Client: A tryptophan sits on a helix of my target, an actinomycete protein kinase, with a nanobody modelled against it. What does that site want?

Target: MNSWVHPISPAVQWQAEDPEWIALGFEIVRGRHADLTAGSDDLPTVVEVLNRIGGLPLPEVAVDWHETRWDRYTDRPELLRGDALLYTDIHWSNIIIGERTWAVDWAWPTRGAAVIDPALLVIQLIAAGHSPEQAEEWASGCPAWKDADSEVIDAFAAANAFMYRTLADRRPDEPWLSAMATATRTWAHHRAVPGDEAR

Starting nanobody: EVQLVESGGGLVQPGGSLRLSCTASGMISSMNVMGWYRQAPGNQRELAATILSETVINYADSVKGRFTISRDKNTVYLQMNSLKPEDTAVYYCHLSEWFPGGWTPHYWGQGTQVTVSS

Consultant: That is Trp176, numbering each chain sequentially rather than by an antibody scheme. The nanobody's CDR1 lies against it and the target's Trp92, CDR2 covers the target's Ala127 and Thr182, and CDR3 reaches its His91 and Glu174. Every structure and binding change here is a prediction, not a measurement.

Client: Swaps are always in the nanobody. Do Val33→Pro, Ser53→Gly, His94→Glu and Pro100→Thr leave the target bound more firmly?

Consultant: No, far less firmly by prediction, with no reliable pose. Originally Val33 rests on the target's Trp176, Ser53 hydrogen-bonds to its Ala127 backbone, His94 grazes its Pro175 and Pro100 meets its His91. Any of these swaps could be responsible.

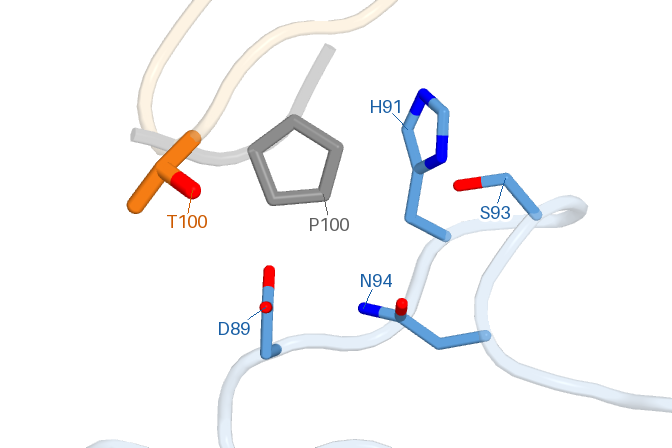
Pro100→Thr near the target's His91 and Asn94, with the old side chain gray, the new one orange and target residues blue. Each close-up shows one of several predicted models, with close polar atoms joined by dashes; some don't hold up in repeat predictions, and the text doesn't count them.

Client: Is Met31→Leu with Ser53→Ile neutral for binding?

Consultant: No, it is predicted to be very detrimental, and placement becomes uncertain. In the starting design, flexible Met31 fits against the target's Trp92, Ala128 and Trp176. Branched leucine may fit less well, and isoleucine lacks Ser53's hydrogen-bonding hydroxyl.

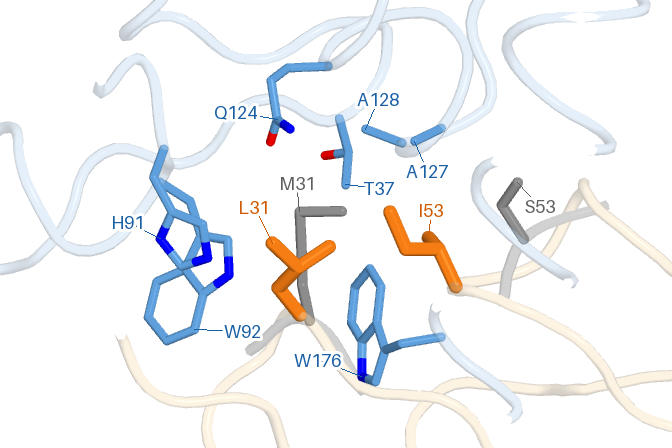
Met31→Leu and Ser53→Ile laid onto the earlier pose, near the target's Trp92, Ala127 and Trp176.

Client: Do Trp98→Tyr and Pro100→Arg reduce affinity?

Consultant: No, they raise predicted affinity, making this the current lead. Arg100 trades proline's contact with the target's His91 for salt bridges to its Asp89 and Asp105. Tyr98 packs against the target's His91 and Trp176, giving up tryptophan's backbone hydrogen bond to His91 and contact with Met180. Charge pairing is a plausible explanation, though neither swap is isolated.

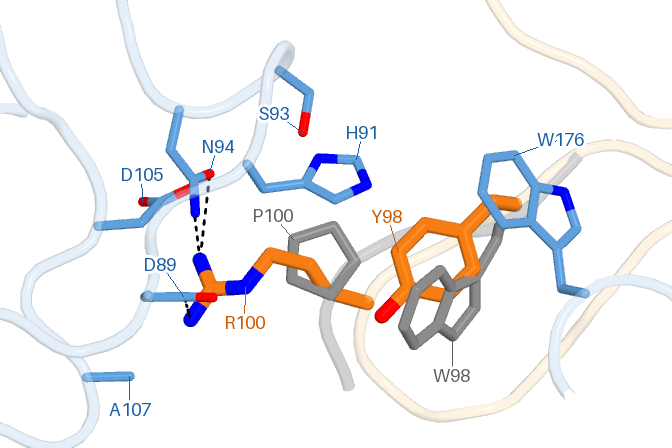
Pro100→Arg and Trp98→Tyr with the target's Asp89, His91, Asp105 and Trp176.

Client: I'm curious whether Ser30→Ile with Val33→Ile grips more firmly than the current lead.

Consultant: No, about as firmly in the model, so the lead stays. Ser30 only brushes the target's Trp92, whereas Ile30 packs against its Asp35. Ile33 covers the target's Pro175 and Trp176 as valine does. Ser96 gains a hydrogen bond to that tryptophan, but Ser53 and Thr55 lose theirs to the target's Gly129 and Ile126, perhaps cancelling the gain.

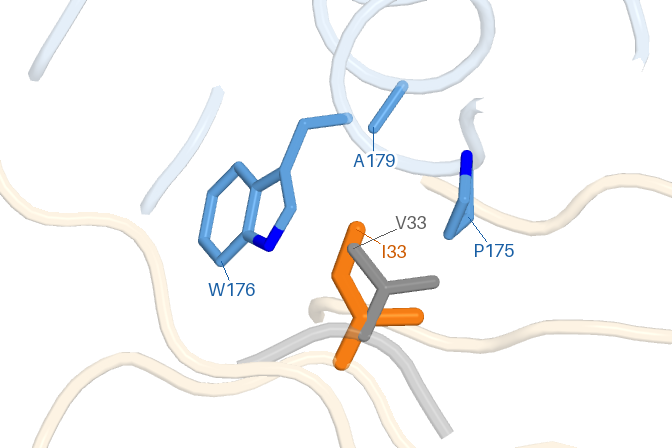
Val33→Ile beside the target's Pro175, Trp176 and Ala179.

Client: Are Leu52→Arg, Val56→Ile, Arg100→Pro and His106→Asp neutral together?

Consultant: No, predicted binding suffers greatly, and no dependable pose emerges. In the lead, Leu52 and Val56 cover a greasy target patch around Ala127 and Ala179, probably a poor home for arginine. Pro100 cannot form salt bridges, and Asp106 puts a charge where histidine lies against the target's Pro175.

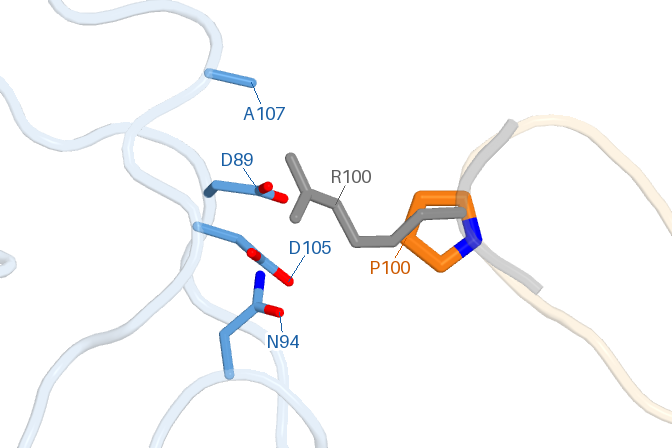
Arg100→Pro laid onto the earlier pose, near the target's Asp89 and Asp105.

Client: Do Ser30→Asn, Ser53→Gly, Ile57→Lys and Tyr98→Phe reduce affinity?

Consultant: Yes, sharply by prediction, leaving no trustworthy pose. Ser30 and Ile57 hardly touch the target, and phenylalanine keeps Tyr98's ring. I suspect Ser53, which in the lead hydrogen-bonds to the target's backbone at Ala127 and Gly129, but that is inference.

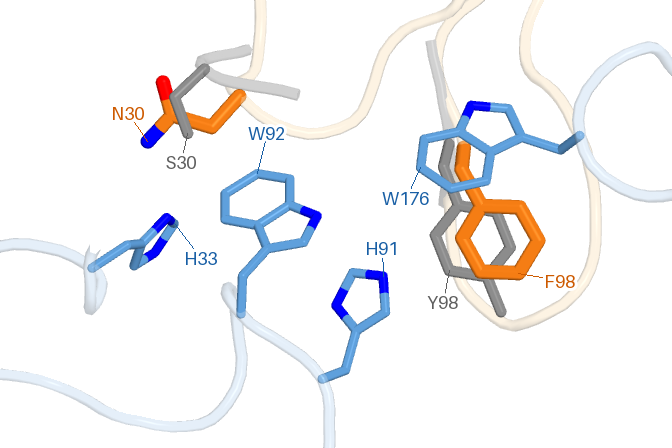
Tyr98→Phe and Ser30→Asn laid onto the earlier pose, near the target's His91, Trp92 and Trp176.

Client: Would Ile57→Phe with Arg100→Tyr hold the target more firmly?

Consultant: No, much less firmly, the predictions say, and without a settled pose. Ile57 only skims the target's Thr182, while Arg100 pairs with its aspartates. Tyrosine brings bulk there without the positive charge, though Phe57 may also contribute.

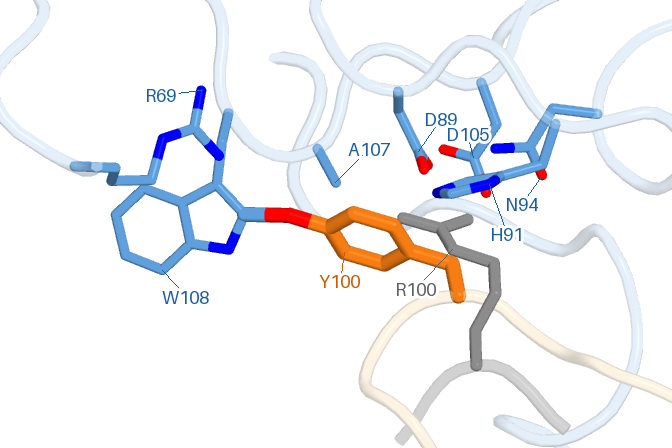
Arg100→Tyr near the target's Asp89, Asn94 and Asp105.

Client: Is the combination of Ser30→Ile, Asn32→Tyr, Val33→Ile and Thr104→Ser neutral?

Consultant: No, it is predicted to be beneficial and becomes the current lead. Ile30 again meets the target's Asp35, Ile33 covers its Pro175 and Trp176, and Ser96 gains a hydrogen bond to Trp176. The isoleucines alone make little difference, which points to Tyr32, Ser104 or the combination. The contacts don't say why: Tyr32 merely grazes the target's Trp176, like asparagine, Ser104 loses threonine's hydrogen bond to its Glu174, and Arg100's bridge to its Asp89 goes.

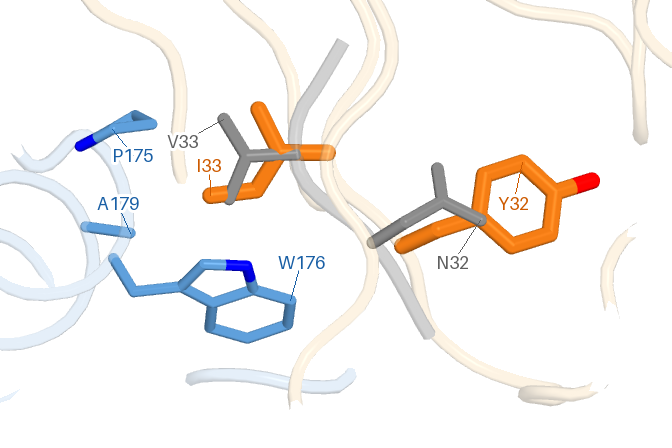
Val33→Ile and Asn32→Tyr near the target's Pro175 and Trp176.

Client: Do Thr55→Asn and Asn58→Tyr lower affinity?

Consultant: Yes, predicted affinity falls. Asn55 loses threonine's hydrogen bond to the target's Ile126 backbone and scarcely reaches its Gly129. Tyr58 leans on the target's Ser178 instead of bonding to its Thr182. New hydrogen bonds from Tyr37 and His106 to the target's Asp173 and Glu174 apparently don't compensate.

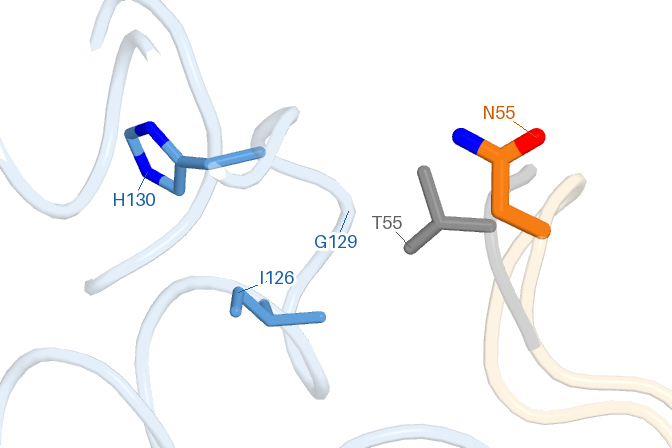
Thr55→Asn beside the target's Ile126, Gly129 and His130.

Client: I'd like your view on whether Ser53→Pro with Glu97→Asp binds more firmly.

Consultant: No, far less firmly in the model, with no convincing pose. Glu97 has only a glancing contact with the target's Trp176. Proline, however, has neither a hydroxyl nor a backbone NH, and probably cannot reproduce Ser53's bonds to the target's backbone.

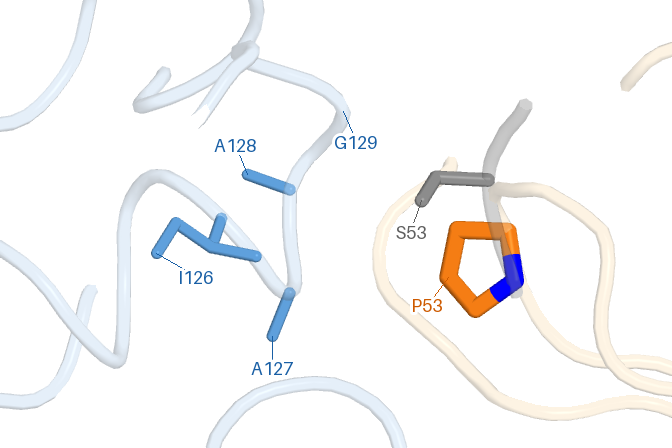
Ser53→Pro beside the target's Ala127, Ala128 and Gly129.

Client: Are Ile30→Leu, Asn58→Gln, Ser96→Phe and Ser104→His neutral as a set?

Consultant: No, they are expected to be strongly detrimental. Leu30 adds contacts with the target's His33 and Trp92, and His104 stays marginal near its Glu174. But Phe96 replaces hydrogen bonding to the target's Trp176 with packing, and the longer Gln58 bonds to its Ser178 backbone instead of Thr182. Extra packing seems a poor substitute for those polar contacts.

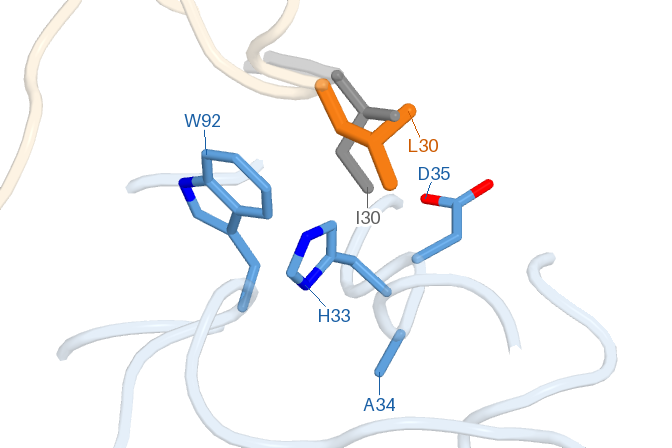
Ile30→Leu near the target's His33, Asp35 and Trp92.

Client: Do Met31→Ile, Tyr32→Asn, Ile33→Val and Tyr98→Ile reduce affinity?

Consultant: Yes, the computed drop is large. Ile31 keeps the target's Trp92 but exchanges its Ala128 for Trp176. The other swapped positions keep their partners, while Ser96 loses a hydrogen bond to the target's Trp176. So similar an interface explains little, though isoleucine may fit between the target's His91 and Trp176 less well than a flat ring.

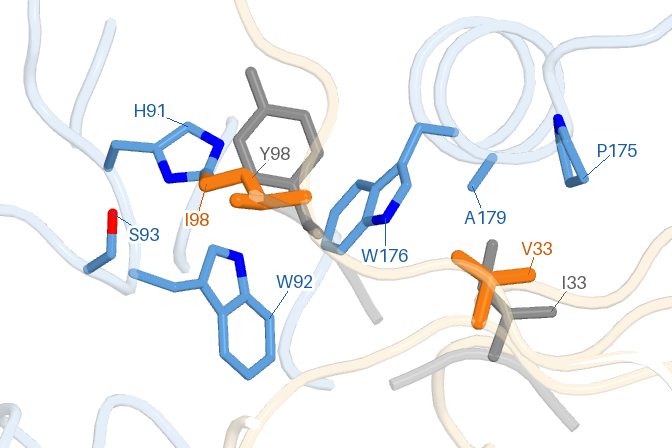
Tyr98→Ile and Ile33→Val near the target's His91, Pro175 and Trp176.

Client: Does Ile57→Lys with Pro105→Leu leave the target bound more firmly?

Consultant: Yes, more firmly by prediction, and this mutant is now the current lead. Neither original residue has a steady target contact. Lys57 just brushes the target's Thr182 and Leu105 still has none, so the contacts don't account for the gain. Lys57's earlier appearance in a poor mutant shows how hard it is to judge one swap from a group.

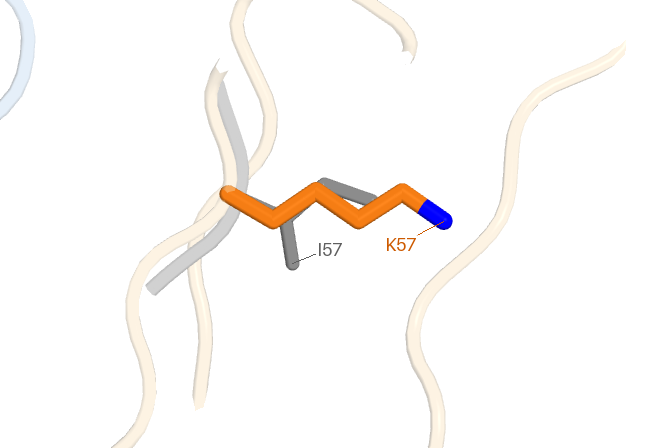
Ile57→Lys, with no target residue close enough to be drawn.

Client: Is Thr55→Ser with Asn58→Phe neutral?

Consultant: No, the predicted harm is severe, and the pose is unreliable. Serine keeps a hydroxyl but drops the methyl of Thr55, which packs against the target's Gly129. Phenylalanine cannot supply Asn58's hydrogen bond to its Thr182. Both changes could loosen CDR2.

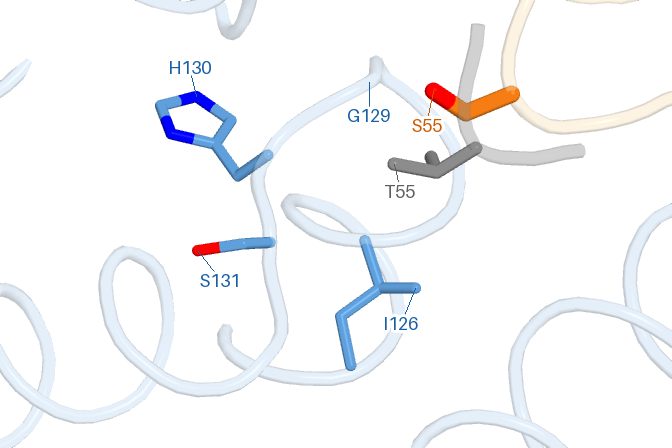
Thr55→Ser near the target's Ile126, Gly129 and His130.

Client: Do Ile33→Phe, Lys57→Leu, Asn58→Tyr and Tyr98→Phe cost affinity?

Consultant: Yes, a great deal in the model, and the nanobody shifts. Phe33 additionally reaches the target's Ala179, and Phe98 its Trp92, while Leu57 makes no steady contact. Tyr58 loses the bond to the target's Thr182, Leu52 leaves its Ala127 and Ala179, and Ser53 stops bonding to Ala127. The larger rings at 33 and 58 may push CDR2 out of place.

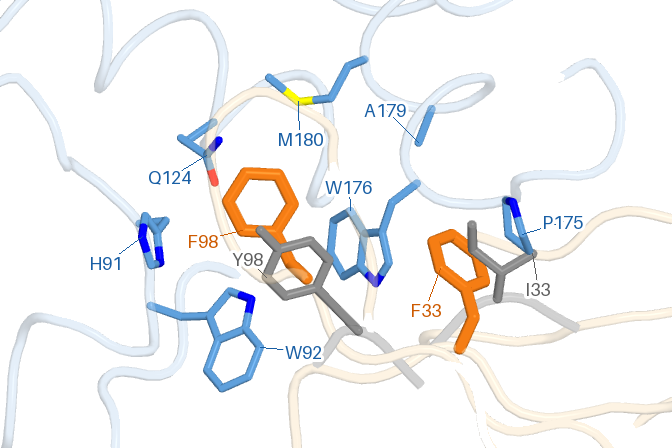
Tyr98→Phe and Ile33→Phe near the target's His91, Trp92, Trp176 and Ala179.

Client: Would Ser29→Gly with Ser53→Gly give a firmer hold?

Consultant: No, a far weaker predicted one, with no secure pose. Glycine removes the side chain that Ser29 rests on the target's Trp92, along with Ser53's hydroxyl, and may make both loops floppier.

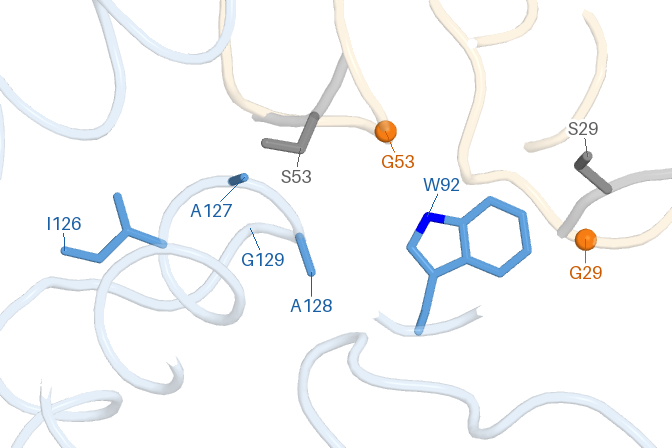
Ser53→Gly and Ser29→Gly laid onto the earlier pose, near the target's Trp92, Ala127 and Gly129.

Client: Which design is best overall?

Consultant: The one carrying Ser30→Ile, Asn32→Tyr, Val33→Ile, Ile57→Lys, Trp98→Tyr, Pro100→Arg, Thr104→Ser and Pro105→Leu. It is predicted to bind far better than the start, with a confidently modelled interface.

Final nanobody: EVQLVESGGGLVQPGGSLRLSCTASGMISIMYIMGWYRQAPGNQRELAATILSETVKNYADSVKGRFTISRDKNTVYLQMNSLKPEDTAVYYCHLSEYFRGGWSLHYWGQGTQVTVSS

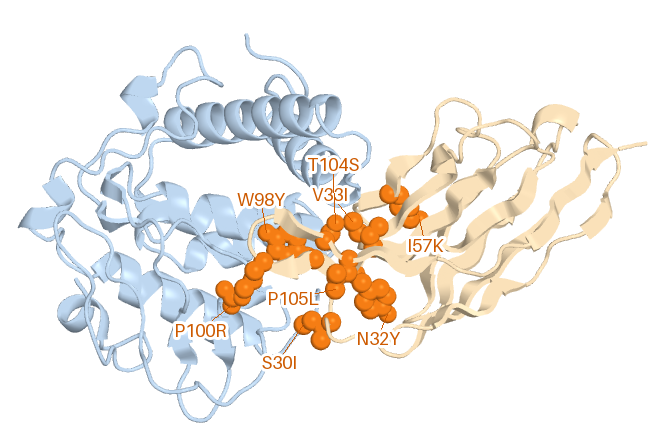
The whole final complex, target pale blue and nanobody pale orange, with side chains that differ from the start as orange spheres.

Client: So what does this target want?

Consultant: The predictions favor moderately sized hydrophobic side chains over its nonpolar surface: Met31 against the target's Trp92 and Ala128, Ile33 against its Pro175 and Trp176, and Leu52 and Val56 over its Ala127 and Ala179. They favor Tyr98's ring against the target's His91 and Trp176, and a long positive side chain at 100, where arginine finally pairs with the target's Asp105 and hydrogen-bonds to its Asn94.

Small polar residues supply the other hydrogen bonds: Ser53 and Thr55 to the target's backbone at Ile126, Ala127 and Gly129, Asn58 to its Thr182, Ser96 to its Trp176 and, in the final model, Ser104 to its Glu174. Every mutant replacing Ser53, Thr55 or Asn58, or removing Arg100, fares worse, though always alongside other swaps. The predictions argue against losing those polar groups, putting charge on the greasy patch, or adding bulky rings at 33, 58 or 96.